Researcher: The target is a DUF3783 domain-containing protein: MREMVLYYNTVQNPNVAKLKGVLVRMGVRIKNITPEQVTQTVGYLAGIEGYPESEIPEVLPVIEEEMLVMRGFTSRRMDELLMNLRKAGVPKIALKAVVTESNCGWSFYHLYEEIREEHKKMSL

The starting design is a 93-residue minibinder: QVDFDSDDDDFLAQLFLAMAYYYLENGKDKEAFKKLRKEFVAIAAKNNLNPELFEAEEDDDENIEKFIELMKEFAKTYDGDDDLFKELKKYIQ

Co-folded model of the target and the binder:
């Protein structure tokens, strides 16, 4: 399984080129998630067989935070990525997740809600 | 499988964009370019990709000038919205 990142950018991140540079130099594939794609399943966005494209609703929910969703990483490779981002001067990305069998069928927006709640609990 | 091949084409484009970005960020340093190209060729090879865009037997001023021309042509014809491309455009202008 190839290492891949689903990356959602808020366009206010001045470090995105550094972030993408680190990912590319590590051989990690990048899937850029657009605001129009937030209702697609994680599995579809990751290119996993068996997850067809979903219809796009007329009213899309809005994600206003940067997200980094990792697929195919070992624990060691995740640590390496985080270390390399820090060395490159890329600020910590608050909303991070790993693609799992249980969340592959979730919409990207649903994953966002779950991660946001987890992060919010840790910040209280 | 088809999505897998598409990811490889996207990755090659991202490799090129990243190399261009780093070259420009390093102030167009000729010696830094030689090291960068060697690194990126190795990344492509490790991923079983065809690195034709990065292939050269020797790094000289002519090959660097060819890379710069390729960057300019890519900027004219690329219709993507990648953040690495947006950074490249800032340096080309």

Where do they meet?

Modeller: Binder helices 1, 2 and 4 cover a target helix bearing Ala17, Lys20, Val24 and Arg25, and a strand running from Arg29 to Asn32, with Arg2 nearby. All structures and binding outcomes here are computed, not measured.

Researcher: In binder helix 1, Asp7 pairs with target Lys31, while Leu15 and Ala18 touch target Val24. Is D7L15A18's replacement, D7E+L15M+A18V, a gain-of-affinity change?

Modeller: Yes, predicted affinity improves, making this the parent sequence. Glu7 forms salt bridges with target Arg2 and Arg71 and touches Met4 and Arg29. Met15 keeps target Val24, and Val18 meets target Lys20 and Gly21. Extra reach and bulk may both help.

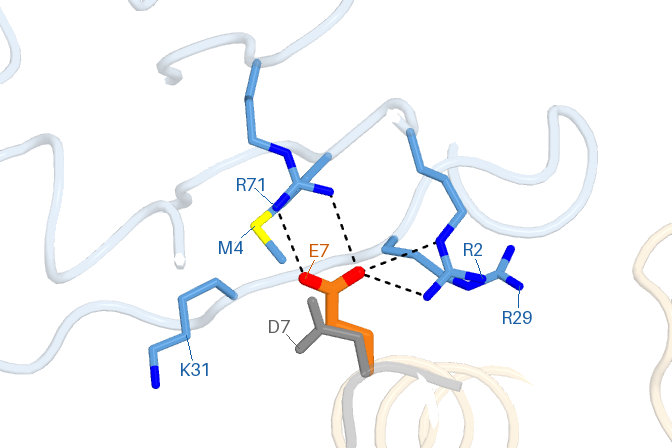
D7E, old side chain gray and new orange, with target Arg2, Lys31 and Arg71 in blue. Only one of the repeated predictions is pictured each time, with dashes for its possible hydrogen bonds; the text counts only contacts that most of the models share.

Researcher: Binder Asn47 hydrogen-bonds to target Arg29, while Phe40 and Glu87 only graze the target. Does F40S+N47I+E87Q enhance binding?

Modeller: No, it sharply reduces predicted binding. No reliable pose emerges, so lost hydrogen bonding or a destabilized helix 2 are only guesses.

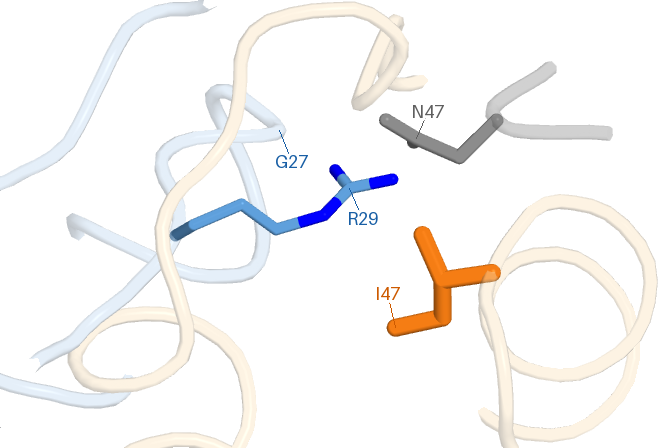
N47I overlaid on the earlier pose, beside target Gly27 and Arg29.

Researcher: Binder Gln14 hydrogen-bonds to target Lys20 and touches Ile30; binder Asp81 has no steady partner. What verdict would you give Q14E+D81G?

Modeller: Favourable; modelled binding goes up, and both substitutions carry forward. Glu14 makes a salt bridge to target Lys20 and a hydrogen bond to Asn32, plausibly outweighing binder Asp83's lost bridge to that lysine. Gly81 may also contribute.

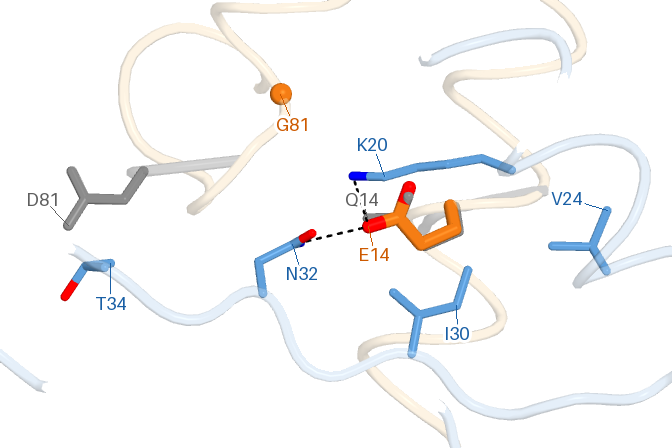
Q14E+D81G with target Lys20, Ile30 and Asn32.

Researcher: Binder Glu7 bridges target Arg2 and Arg71; Leu49 and Asp83 skim the target. Does E7D+L49Q+D83P bind less or more avidly than the parent sequence?

Modeller: Less avidly, by prediction. Asp7 returns to target Lys31, while Pro83 contacts target Tyr7, Val16 and Asn32. The shorter acid probably cannot span both arginines, though proline could also strain helix 4.

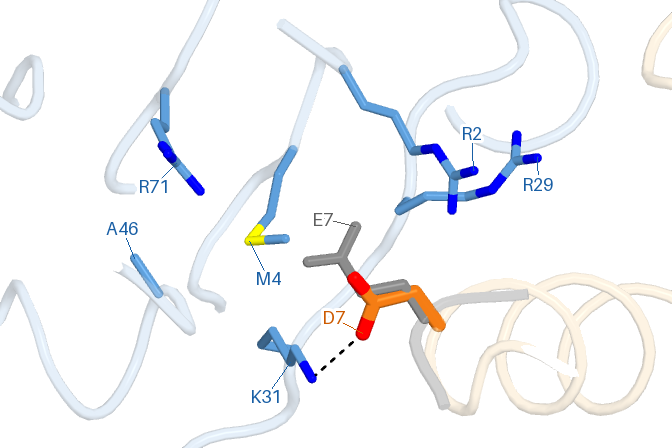
E7D with target Arg2, Lys31 and Arg71.

Researcher: Binder Asn47 bonds to target Arg29, Glu87 rests against target Asn13 and Pro14, and binder Glu69 has no partner. If built, would N47Q+E69D+E87Q beat the parent sequence?

Modeller: Probably not; they are predicted to be even. Gln47 keeps the hydrogen bond and Gln87 loses its contacts, suggesting that either amide serves at 47 and those contacts matter little.

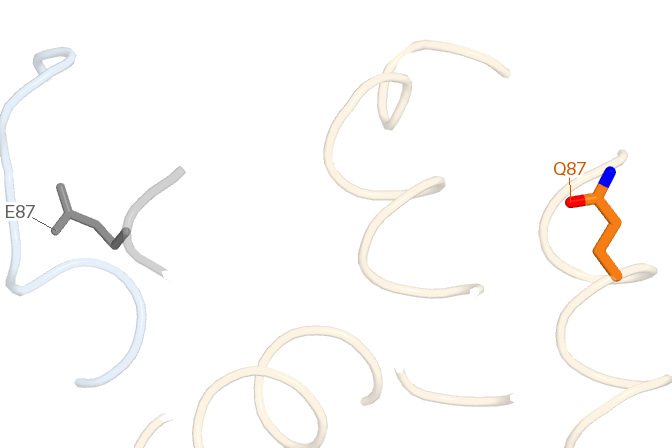
E87Q, with the old binder overlaid on the new pose.

Researcher: Binder Tyr22 brushes target Ala17, Lys18 and Arg25; binder Pro51 makes no lasting contact. Is Y22E+P51A a gain-of-affinity pair?

Modeller: No, computed affinity is essentially unchanged, so the parent sequence stays. Glu22 pairs with target Arg25, but the cost of shedding water may offset that attraction.

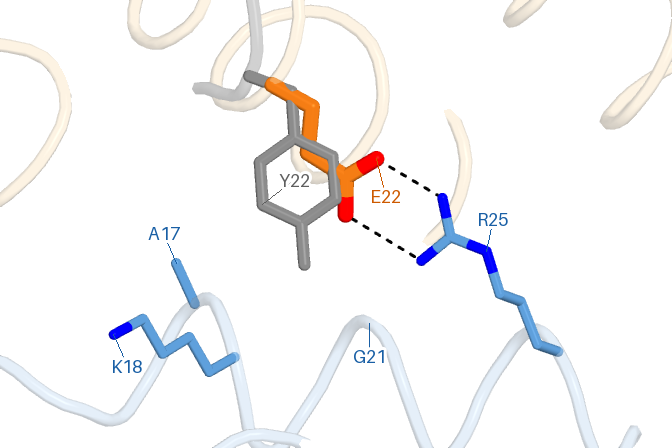
Y22E with target Ala17, Lys18 and Arg25.

Researcher: Binder Asp5 and Glu7 both pair with target Arg2, and Glu7 also with target Arg71. Does D5N+E7S enhance binding?

Modeller: No, predicted binding falls steeply. Asn5 loses contact and Ser7 only grazes target Arg29. Removing both charges probably leaves this basic patch poorly matched.

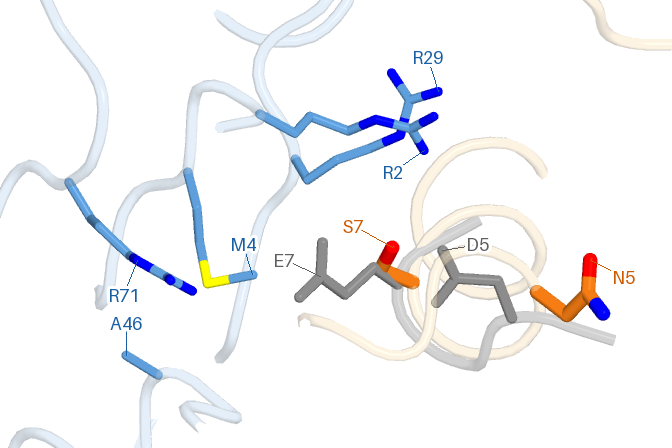
D5N+E7S with target Arg2, Arg29 and Arg71.

Researcher: Binder Phe11 covers target Val24, Gly27, Val28 and Arg29. Binder Met15 shares that Val24, and Gly80 skims target Lys20 and Asn32. Your verdict on F11D+M15S+G80K?

Modeller: Strongly unfavourable; modelled binding goes down. The variant cannot be placed reliably. Small polar groups presumably suit this hydrophobic patch badly, though Lys80's effect is inseparable.

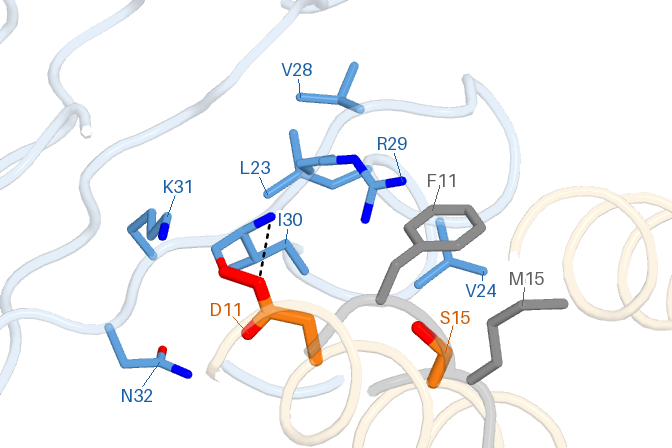
F11D+M15S with target Val24, Val28 and Arg29.

Researcher: Binder Tyr21 lies against target Ala17. Binder Asp79 touches target Thr34 and makes a backbone hydrogen bond to Asn32. Does Y21K+D79Y bind less or more avidly?

Modeller: Far less avidly, the prediction says. Without a dependable pose the cause is uncertain, but trading a ring for lysine and removing an acid could be costly against a basic surface.

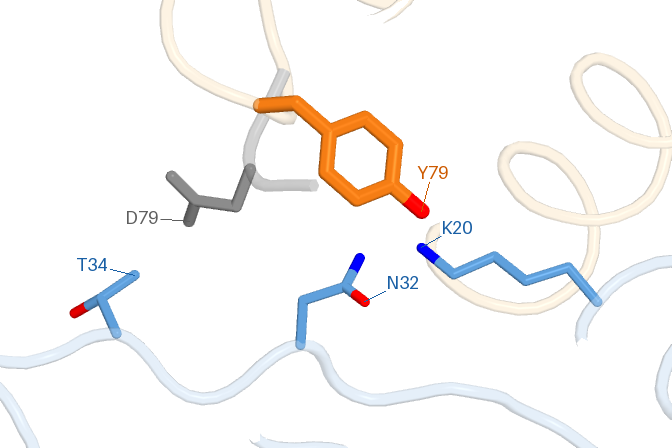
D79Y overlaid on the earlier pose, near target Lys20, Asn32 and Thr34.

Researcher: Binder Glu7 holds two target arginines, Tyr21 covers target Ala17, and Leu49 brushes target Arg29. Would E7D+Y21K+L49D beat the parent sequence?

Modeller: Probably not; it is expected to fall far short. Again there is no trustworthy pose. E7D and Y21K each appear in another weaker variant, making both suspects, though neither is tested alone.

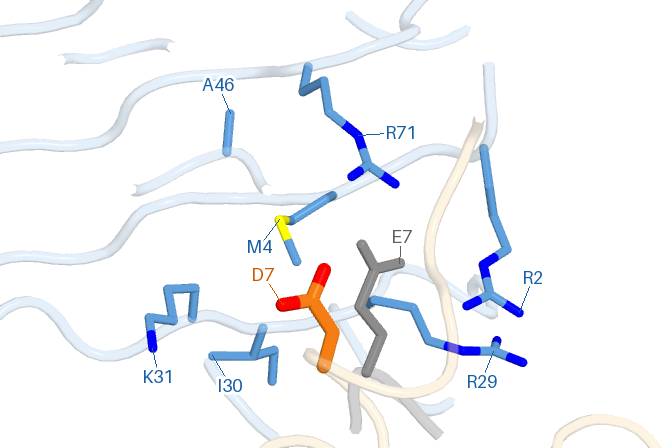
E7D overlaid on the earlier pose, near target Arg2, Lys31 and Arg71.

Researcher: Binder Tyr22 grazes target Arg25, binder Ile43 leans on it, and Glu87 touches target Asn13 and Pro14. Is Y22E+I43V+E87Q a gain-of-affinity combination?

Modeller: Yes, predicted affinity improves, giving a new parent sequence. Glu22 bridges to target Arg25, Val43 draws back from it, and Gln87 touches target Pro14 and hydrogen-bonds to Ala17's backbone. Y22E and E87Q each appear in a neutral variant, so the gain may need Val43 or the combination.

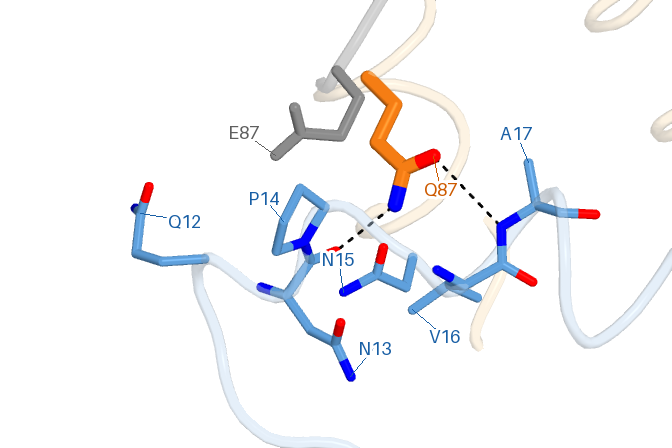
E87Q with target Asn13, Pro14 and Ala17.

Researcher: Binder Glu7 retains its arginine partners; Asp10 skims target Ile30, and Leu36 target Arg25. Does E7W+D10F+L36Y enhance binding?

Modeller: No, it greatly reduces computed binding. The pose shifts, with Trp7 against target Met4 and Lys31, while the other new rings scarcely engage. Bulk apparently cannot replace the salt bridges.

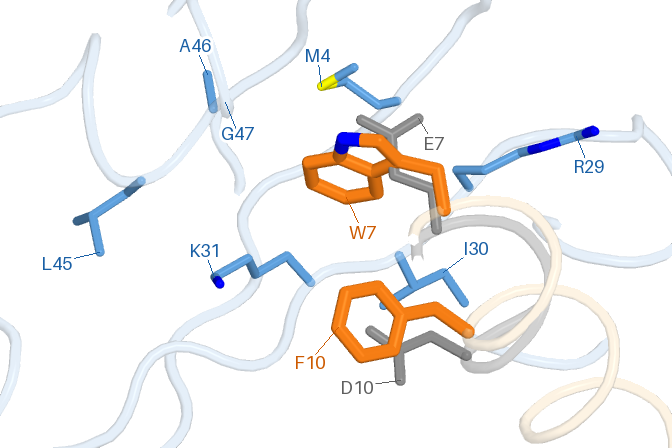
E7W+D10F with target Met4, Ile30 and Lys31.

Researcher: Binder Asn47 bonds to target Arg29, Leu84 sits against target Ala17, and binder Phe54 has no steady target contact. Your verdict on N47Q+F54I+L84E?

Modeller: Unfavourable; predicted binding drops a long way. Gln47 keeps its bond, Glu84 moves to target Val16, and binder Glu7 trades target Arg71 and Met4 for Lys31. With N47Q tolerated earlier, I suspect the charge at 84 or altered internal packing at 54.

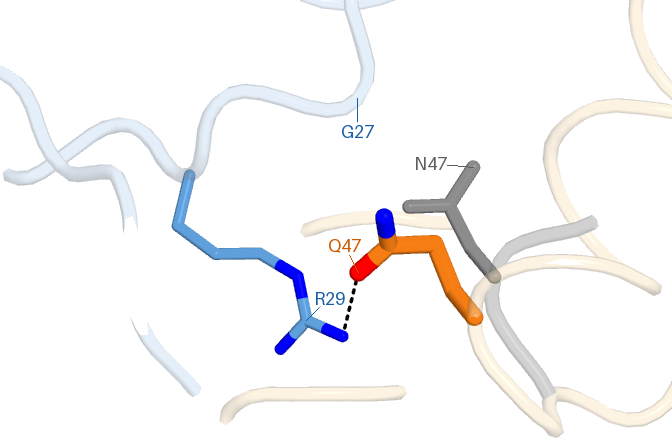
N47Q with target Gly27 and Arg29.

Researcher: Binder Glu73 and Lys76, in helix 3, lack target partners, unlike Leu84 on target Ala17. Does E73K+K76E+L84E bind less or more avidly?

Modeller: Much less avidly, as modelled. Glu84 gains a salt bridge with target Lys20, but the pose moves and binder Glu7 loses target Arg71. The new pairing may come at the expense of overall fit.

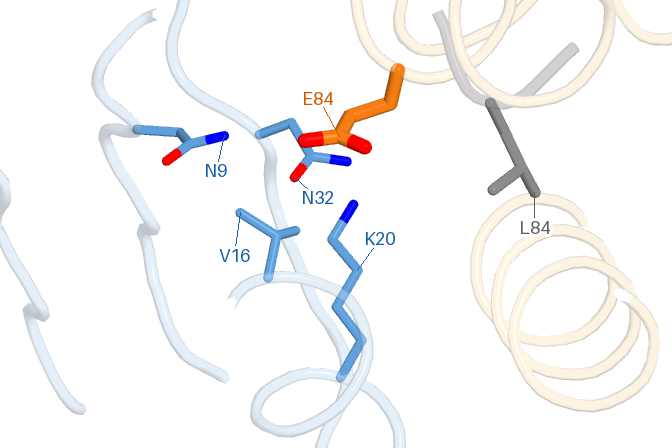
L84E with target Val16 and Lys20, the old binder overlaid on the new pose.

Researcher: Binder Ala42 has no steady partner, and Leu84 still covers target Ala17. Would A42K+L84E beat the parent sequence?

Modeller: Probably not; it is predicted to fall short. Glu84 only brushes target Pro14 and Ala17. All three L84E variants lose binder Glu7's bridge to target Arg71, suggesting that leucine helps seat the whole binder.

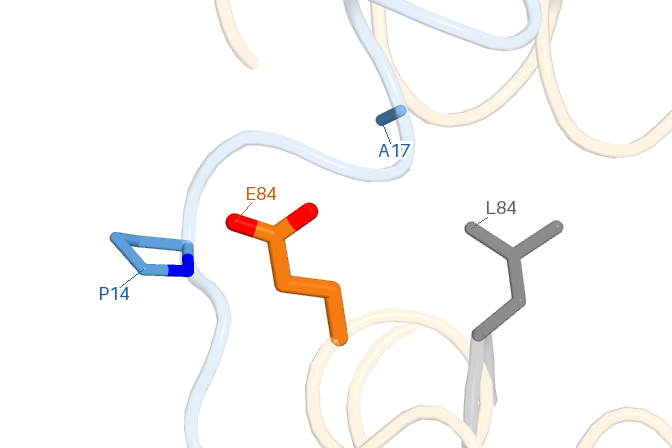
L84E with target Pro14 and Ala17, the old binder overlaid on the new pose.

Researcher: Binder Glu7 and Asp8 together engage target Arg2, Arg29 and Arg71, while Gly80 grazes target Lys20 and Asn32. Is E7K+D8M+G80Q a gain-of-affinity change?

Modeller: No, it severely reduces predicted affinity. None of the new residues holds a contact. Both acids are gone, and the arginines probably repel Lys7.

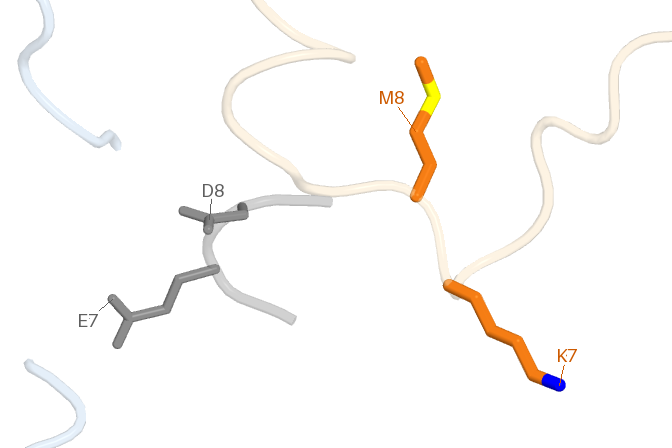
E7K+D8M, with the old binder overlaid on the new pose.

Researcher: Binder Val18 nestles against target Lys20, Gly21 and Val24. Binder Asp79 has its backbone bond to target Asn32, and binder Val2 has no partner. Does V2F+V18A+D79E enhance binding?

Modeller: No, it reduces modelled binding. Ala18 hardly reaches the target helix, Glu79 loses the bond, and binder Glu7 releases target Arg71. Looser packing and a rearranged loop are both plausible causes.

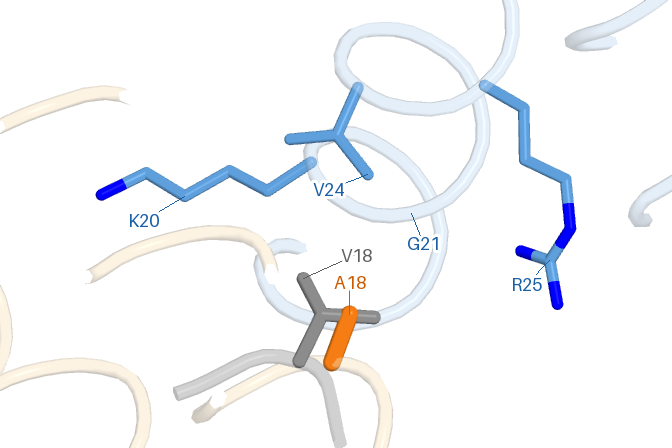
V18A with target Lys20, Gly21 and Val24.

Researcher: Which design is best overall?

Modeller: The one carrying D7E+Q14E+L15M+A18V+Y22E+I43V+D81G+E87Q, which has a confidently modelled interface and is predicted to bind far better than the start: QVDFDSEDDDFLAEMFLVMAYEYLENGKDKEAFKKLRKEFVAVAAKNNLNPELFEAEEDDDENIEKFIELMKEFAKTYDGGDDLFKQLKKYIQ

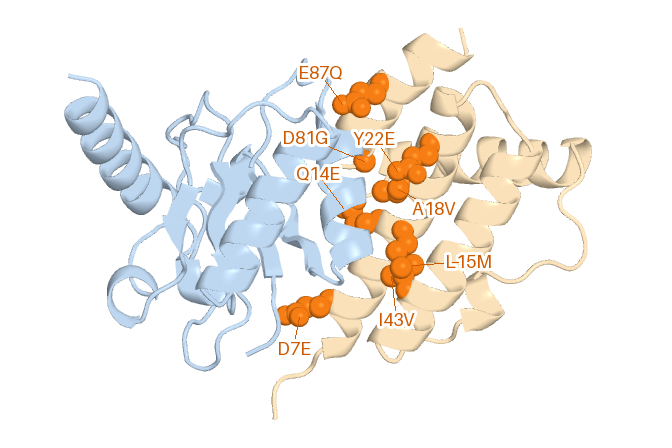
The final complex, target pale blue and binder pale orange, with substituted side chains as orange spheres.

Researcher: What does this target want from a binder?

Modeller: The predictions favour acids around a hydrophobic centre, although grouped substitutions blur individual credit. Binder Glu7 and Asp8 meet target Arg2, Arg29 and Arg71; Glu14 meets target Lys20; and Glu22 and Glu39 meet target Arg25. Nonpolar binder Phe11, Met15, Val18 and Phe40 surround target Val24, while Tyr21 and Leu84 cover target Ala17. Amides at binder positions 47 and 87, and the backbone at 79, add hydrogen bonds.

They disfavour shortening, neutralizing or reversing the acid at 7, stripping its acidic neighbours, shrinking the central nonpolar side chains, and putting charges at 11, 21 or 84, even where a new salt bridge forms.